# Mutating a minibinder against a Brevundimonas TIGR03067 protein

Our target is a TIGR03067 domain-containing protein from Brevundimonas.

Target sequence: MFASIIASVALALATPPNFQDASRDISAKHEQAPLAGRWTGVMGLGDTEHPINLWFDPDERAGRFQIIGLTSDRNPIQSVTRRGDIVTFTLPSNPVHEFRGTINGARLTGTVRIGGSSNRFSVQRVR

Starting binder: MPPNYTRFDYDLIRQLPRLERRLAARAAAGADPDSPESRDLRRRIRKARSYLAILDRAAARQQ

Folding the sequences together gives this model.
Amino acid sequence: MFASIIASVALALATPPNFQDASRDISAKHEQAPLAGRWTGVMGLGDTEHPINLWFDPDERAGRFQIIGLTSDRNPIQSVTRRGDIVTFTLPSNPVHEFRGTINGARLTGTVRIGGSSNRFSVQRVR
Amino acid sequence: MPPNYTRFDYDLIRQLPRLERRLAARAAAGADPDSPESRDLRRRIRKARSYLAILDRAAARQQ
């Protein structure tokens, strides 16, 4: 009967760096829900609904906006600001479009103000 | 040329006559006016006109 090899279990318990690495990975996932990339969905305007694309640049300070089927994909957005899960940005236009949304995982939803009107938008991350 | 247009305004304004020309060209080529492509063009034209009308009214109120 050889019980001396049970010391291998004790050595596995004496390796705490793996726990910190796993904990750090979980924390990074919570704080790394990126805004950057392509998002697609819809924007309301009065009683109509428009399919849209939205891109945020890698630095998350600028991007592009498109109404699918109506505009090119080269219309810049500006003043991109993120505070926690709240994202704000503008589309230069007449009148200006002022977006305010909440990012929740792969969804970004909120309002767009166009002149005096408030409308809804909802986009989802494209892979 | 309209003054103070942004790129977005210009894209939207210029797209409407392009869509209208495409629909007219399809009709001239004998395409079925009830085909999916012709219905889609008419829908996009209606949406573009509605969008522009709303923007024009909002801009007028701000001046």
């Amino acid at each position: 009967m050889f019980a001396s090899i049970i010391a291998s279990v004790a050595l596995a318990l004496a390796t705490p760096p793996n726990f910190q690495d796993a904990s750090r990975d979980i924390s990074a996932k919570h704080e790394q829900a990126p805004l950057a990339g392509r998002w697609t969905g819809v924007m309301g305007l009065g009683d109509t609904e428009h399919p849209i694309n939205l891109w945020f640049d890698p630095d998350e300070r600028a991007g592009r906006f498109q109404i699918i089927g109506l505009t090119s994909d080269r219309n810049p957005i500006q003043s991109v600001t993120r505070r926690g899960d709240i994202v704000t940005f503008t589309l230069p236009s007449n009148p200006v479009h002022e977006f305010r949304g909440t990012i929740n995982g792969a969804r970004l939803t909120g309002t767009v103000r166009i002149g005096g009107s408030s409308n809804r938008f909802s986009v989802q991350r494209v892979r | 040329m309209p003054p103070n247009y942004t790129r977005f305004d210009y894209d939207l304004i210029r797209q409407l006559p392009r869509l209208e020309r495409r629909l007219a060209a399809r009709a001239a080529a004998g395409a079925d006016p009830d085909s999916p492509e012709s219905r889609d063009l008419r829908r996009r034209i209606r949406k573009a006109r509605s969008y522009l009308a709303i923007l024009d009214r909002a801009a007028a109120r701000q001046q």

Every structure and binding outcome we discuss is computed rather than measured.

## 1. R7P + A48G

We begin with binder Arg7, which rests on target Asn75 near the like-charged Arg74, and binder Ala48, which meets target Leu70. Predicted binding is essentially unchanged, so the starting binder remains the parent sequence. Both new residues only graze their partners; perhaps relief from charge repulsion offsets the lost packing.

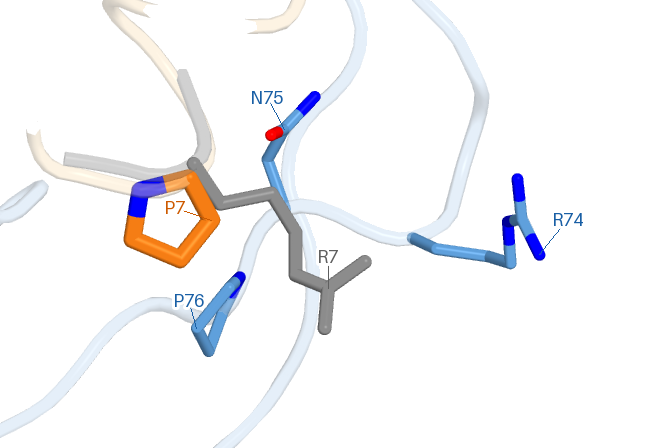
R7P beside target Arg74, Asn75 and Pro76, with the old side chain gray, the new one orange and target residues blue. Each close-up shows one of several predicted models, with close polar atoms joined by dashes; some don't hold up in repeat predictions, and the text doesn't count them.

## 2. F8Q + I54M

Binder Phe8 nestles among target Phe65, Ile67, Thr71, Asn75, Leu91 and Ser93, while binder Ile54 touches target Leu45. This mutant is predicted to destabilize the complex severely. No reliable binding pose emerges. Polar glutamine probably suits that largely hydrophobic patch poorly, though we cannot separate the mutations.

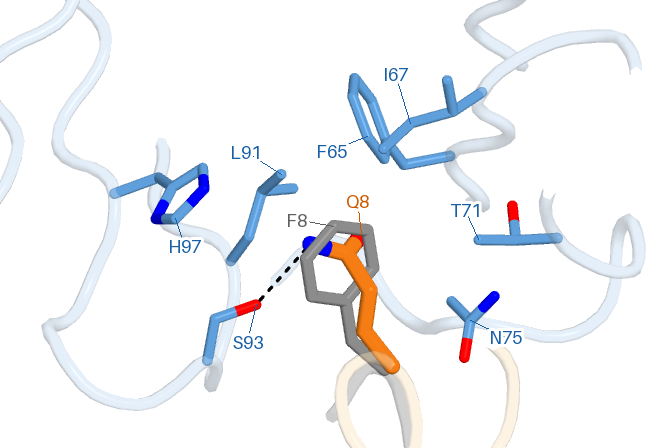
F8Q among target Phe65, Ile67, Asn75 and Leu91.

## 3. D11N + L55E

Binder Asp11 hydrogen-bonds to target Ser72 and Asn75, and binder Leu55 lies against target Pro95. Predicted binding is far weaker. The binder cannot be placed with confidence. Asparagine may disturb the hydrogen bonds, or glutamate may bring charge to a nonpolar contact.

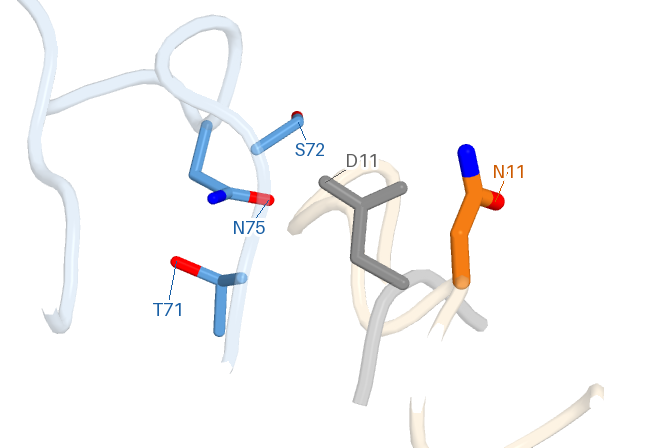
D11N beside target Thr71, Ser72 and Asn75.

## 4. Y51M + A59L + Q62I

On the binder's second helix, Tyr51 contacts target Met43, Leu45, His50 and Ile67 and hydrogen-bonds to His97. Binder Ala59 and Gln62 skim the area around target Pro95. The combination is computed to be highly unfavorable. We get no dependable pose. Losing tyrosine's ring and hydroxyl is a plausible cause, since the other positions offered little contact.

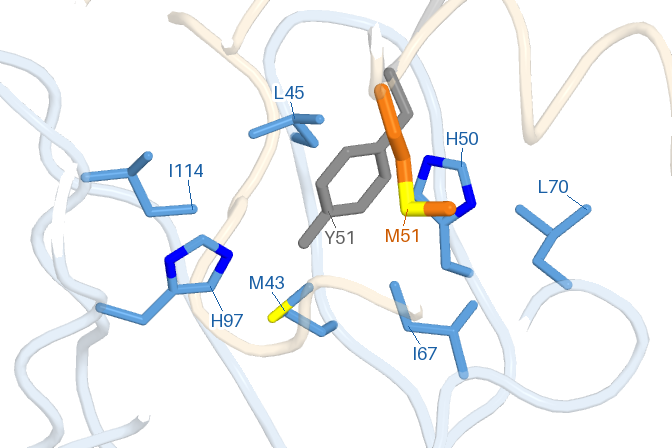
Y51M laid onto the parent's pose, near target Met43, Leu45, His50 and His97.

## 5. D9Q + S50H

Binder Asp9 touches target Ser93 and Asn94, hydrogen-bonding to the latter's backbone, and binder Ser50 hardly reaches target Thr48. Predicted binding is stronger, and this mutant becomes the parent sequence.

Binder Gln9 keeps that hydrogen bond, and the binder's new His50 settles against target Thr48. Elsewhere, binder Asn4 gains a backbone hydrogen bond to target Asn94, and binder Arg7 is no longer close to target Arg74, although binder Phe8 gives up its backbone bond to target Asn75. Added packing and reduced repulsion may both help, but neither mutation can claim the credit alone.

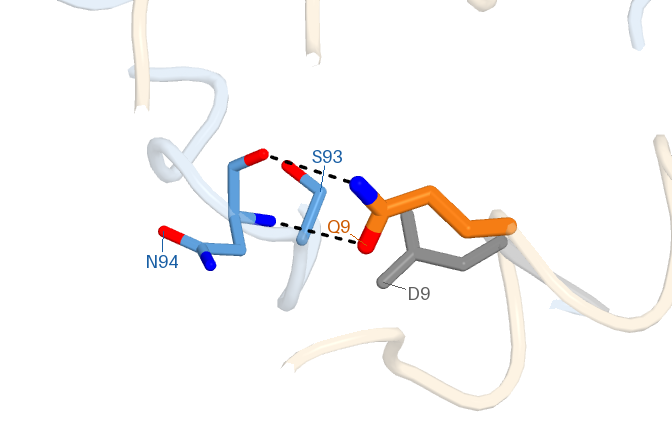
D9Q beside target Ser93 and Asn94.

## 6. L19Y + Y51L

Binder Leu19 brushes target Gly69, while binder Tyr51 sits among target Met43, Leu45, His50, Ile67 and His97. These mutations are predicted to destabilize the complex greatly. With no trustworthy pose, we can only infer that leucine's hydrophobicity is a poor substitute for tyrosine's reach and hydrogen bond.

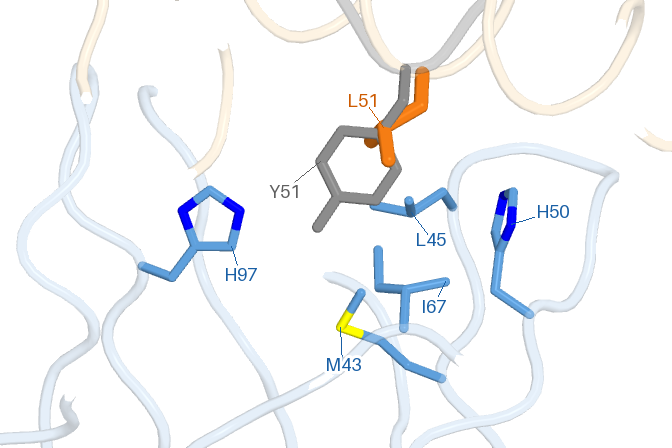
Y51L among target Met43, Leu45, His50, Ile67 and His97.

## 7. R44A + A58I + A59M

Binder Arg44 lies on target Gly69 and Leu70 and hydrogen-bonds to the glycine's backbone. Binder Ala58 and Ala59 meet target Pro95 and Asn94, respectively. Here predicted binding is much weaker.

Binder Ala44 loses hold of target Gly69, while binder Ile58 extends to target Ile114 and Gly115, and binder Met59 to target Pro95. Either the extra packing fails to repay the loss, we might guess, or the added bulk is itself costly.

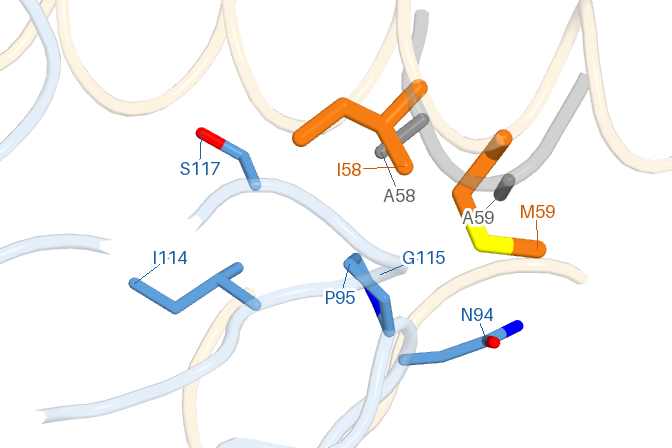
A58I + A59M near target Asn94, Pro95, Ile114 and Gly115.

## 8. R44F + A58M + Q62N

Again we change binder Arg44, the partner of target Gly69, now alongside binder Ala58 and Gln62, which both touch target Pro95. The result is computed to be strongly unfavorable.

Binder Phe44 still covers target Gly69, without the hydrogen bond. Binder Met58 stays on target Pro95, but binder Asn62 scarcely reaches it. Enlarging position 58 is a suspect shared with the previous mutant, though neither isolates it.

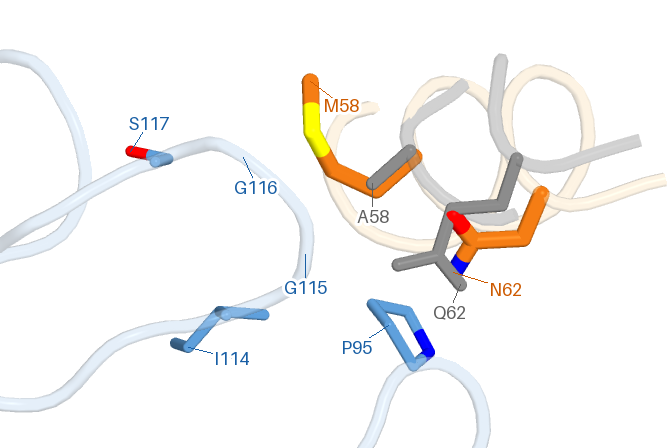
A58M + Q62N near target Pro95, Ile114 and Gly115.

## 9. F8L + H50Q + Y51L

Binder Phe8 occupies the patch around target Phe65, binder His50 touches target Thr48, and binder Tyr51 spans the patch from target Leu45 to His97. Predicted binding weakens sharply.

Binder Gln50 hydrogen-bonds to target Thr48, but binder Leu8 loses target Ile67, Thr71 and Leu91, and binder Leu51 retains only target Leu45. Leucine seems too small to fill the space of either ring.

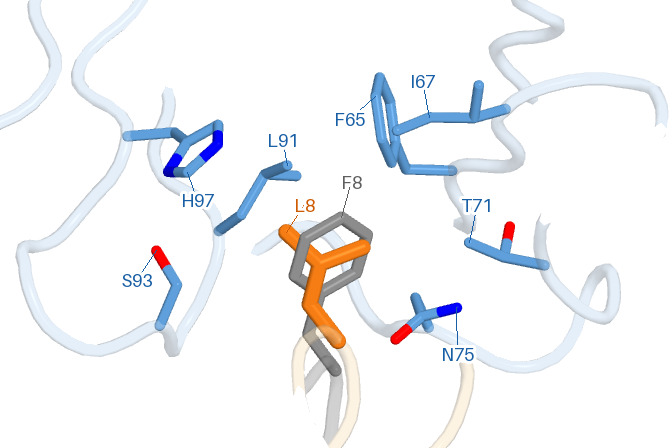
F8L among target Phe65, Ile67, Asn75, Leu91 and His97.

## 10. R7K + F8D + D11E

On the binder's first helix, Arg7 touches target Pro76, Phe8 fills the patch around target Phe65, and Asp11 bonds to target Ser72 and Asn75. A large destabilization of the complex is predicted. No convincing pose remains. Burying aspartate among hydrophobic residues is the likeliest problem, although the other mutations may contribute.

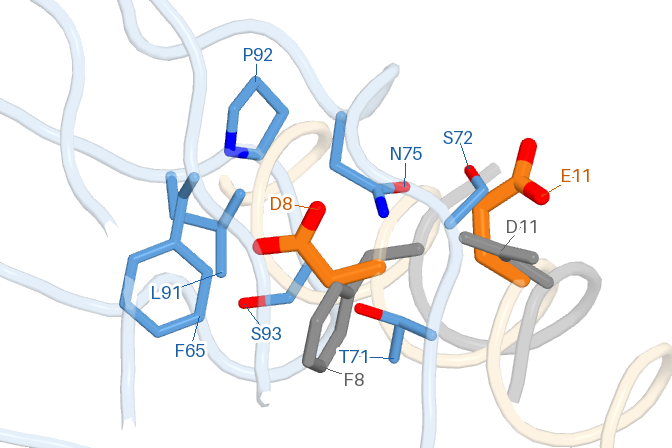
F8D + D11E laid onto the parent's pose, near target Phe65, Ser72, Asn75 and Leu91.

## 11. N4P + I13M + E20Q

Asn4, in the binder's opening loop, makes a backbone hydrogen bond to target Asn94; binder Ile13 and Glu20 have no lasting target contact. The mutations are computed to be roughly neutral, and we keep the parent sequence. None of the new residues engages the target consistently, suggesting that the loop's hydrogen bond is dispensable.

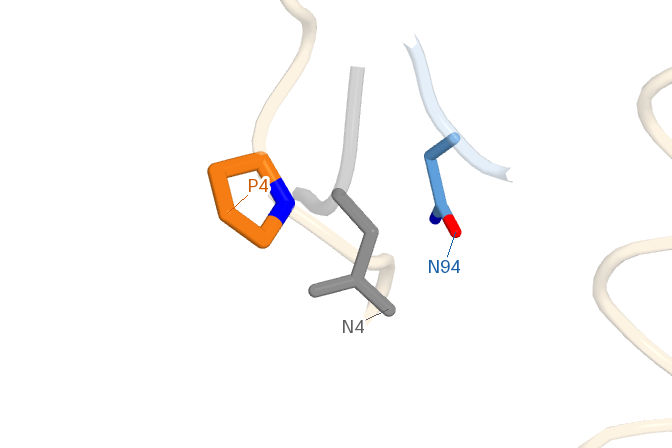
N4P near target Asn94.

## 12. A48G + I54T

Binder Ala48 rests on target Leu70, and binder Ile54 on target Leu45. The pair is predicted to stabilize the complex, giving us a new parent sequence.

Binder Gly48 now only brushes its partner, binder Thr54 still meets target Leu45, and binder Arg7 gains a hydrogen bond to the backbone of target Arg74. Smaller residues may let the helices settle differently. A48G brought no gain alongside R7P, so we should credit only the combination.

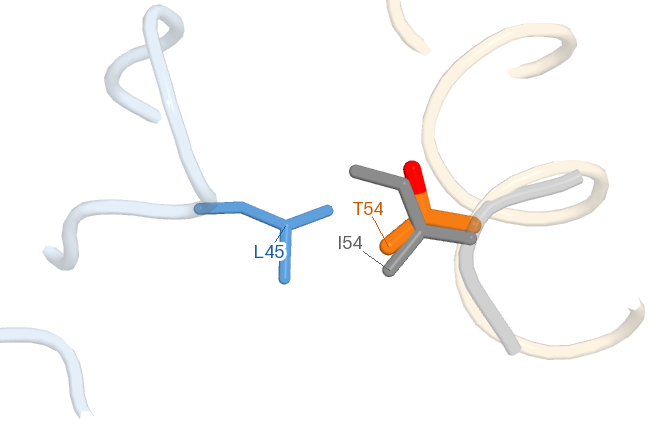
I54T beside target Leu45.

## 13. N4P + P17R + L52I

Binder Asn4 bonds through its backbone to target Asn94, while binder Pro17 and Leu52 make no persistent target contact. This mutant is computed to be favorable, and we adopt it as the parent sequence. This time binder Pro4 preserves the backbone bond, and the other two positions remain uninvolved. The contacts do not explain the gain.

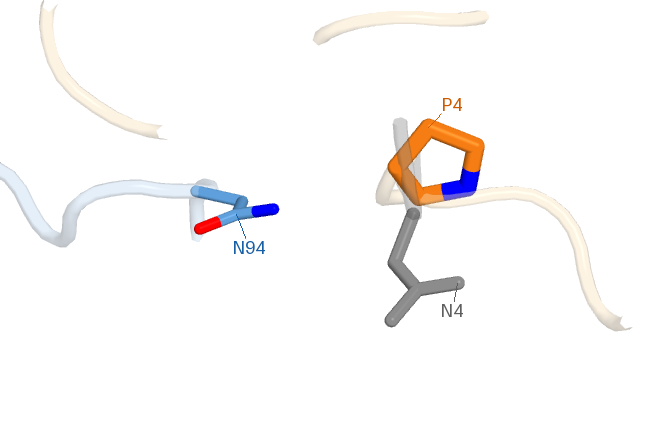
N4P beside target Asn94.

## 14. R44Q + Y51S

Binder Arg44 hydrogen-bonds to target Gly69, and binder Tyr51 combines broad packing with a bond to target His97. Predicted binding is weaker. Binder Gln44 only skims target Gly69 and Leu70. Binder Ser51 finds a hydrogen bond to target His50, which probably cannot replace the surface that the ring buried.

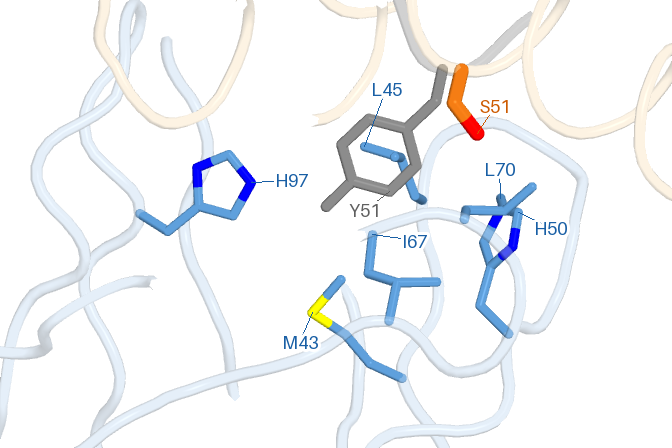
Y51S among target Met43, Leu45, His50, Ile67 and His97.

## 15. R44F + G48S

What happens if we replace binder Arg44, on target Gly69, together with binder Gly48, which grazes target Leu70? Predicted binding hardly moves, and the parent sequence stays.

Binder Phe44 lies against target Gly69, and binder Ser48 against target Leu70. Arginine's hydrogen bond therefore looks replaceable when packing is retained. That also points suspicion in mutant 8 toward A58M or Q62N, although the parent sequences differ.

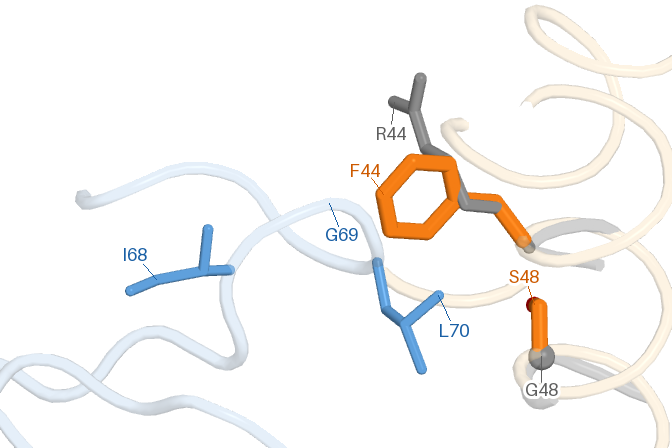
R44F + G48S near target Ile68, Gly69 and Leu70.

## 16. D11Q + Q15L + G48F

Binder Asp11 bonds to target Ser72 and Asn75, binder Gln15 lies along target Leu70 and Thr71, and binder Gly48 just reaches target Leu70. These mutations are computed to be very unfavorable.

Binder Gln11 keeps the hydrogen bonds, but binder Leu15 largely loses contact. Binder Phe48 presses on target Gly69 and Leu70, and binder Arg44 lets go of that glycine. The bulky ring may be crowding this target loop.

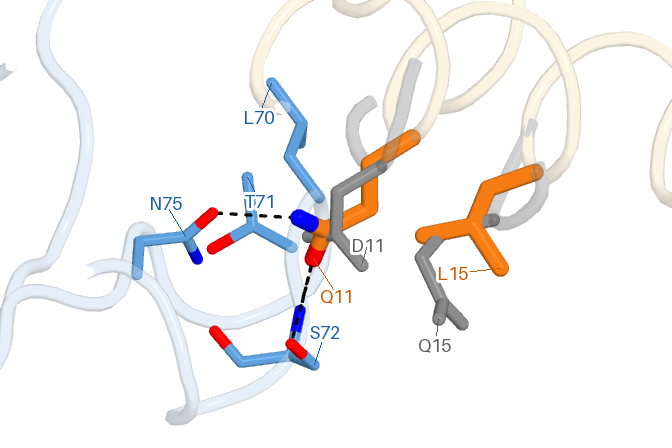
D11Q + Q15L along target Leu70, Thr71, Ser72 and Asn75.

## 17. F8L + R44Q

Binder Phe8 sits against target Phe65, Ile67, Leu91 and their polar neighbors, while binder Arg44 holds target Gly69. The mutant is predicted to destabilize the complex. Binder Leu8 retains only target Asn75 and Ser93, and binder Gln44 makes glancing contact around target Gly69. Lost packing at either site could be responsible.

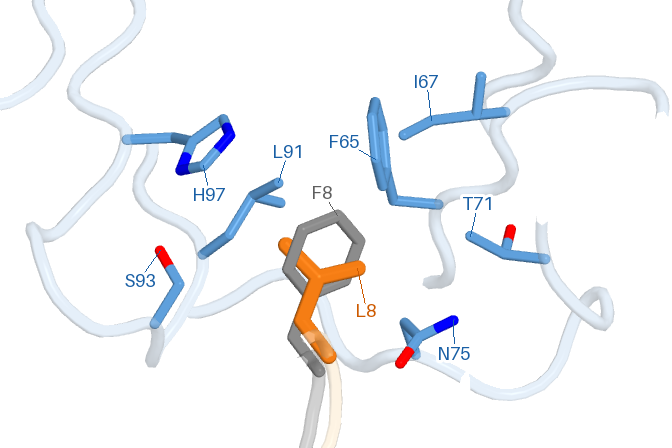
F8L among target Phe65, Ile67, Asn75, Leu91 and Ser93.

## What the predictions favor

Our best design is mutant 13, carrying N4P + D9Q + P17R + A48G + S50H + L52I + I54T. Its interface is confidently modelled, and its predicted binding is far stronger than the starting binder's.

Final binder: MPPPYTRFQYDLIRQLRRLERRLAARAAAGADPDSPESRDLRRRIRKGRHYIATLDRAAARQQ

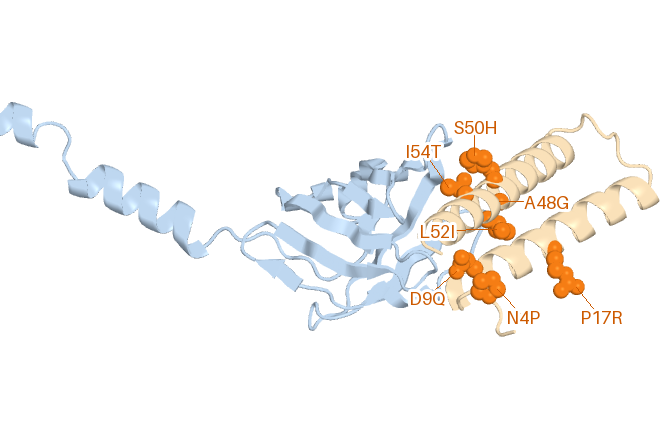
The final complex, with the target pale blue, the binder pale orange and side chains that differ from the start as orange spheres.

So what does this target want? The predictions favor two aromatic anchors on the binder: Phe8 against target Phe65, Ile67 and Leu91, and Tyr51 against target Met43, Leu45, His50 and Ile67, with a hydrogen bond to His97. Every mutant replacing either has weaker predicted binding, though each also carries other mutations.

Around those anchors, the favored design hydrogen-bonds to exposed target backbone: binder Arg7 to target Arg74, Gln9 to target Asn94, Asp11 to target Ser72 and Lys47 to target Glu49. Binder position 44 appears to need a side chain that covers target Gly69, as arginine or phenylalanine does. Histidine at binder position 50 and threonine at 54 are favored within their combinations.

The predictions argue against smaller or charged replacements for the anchors and, more tentatively, against charge at binder position 55 or bulk at 48 and 58.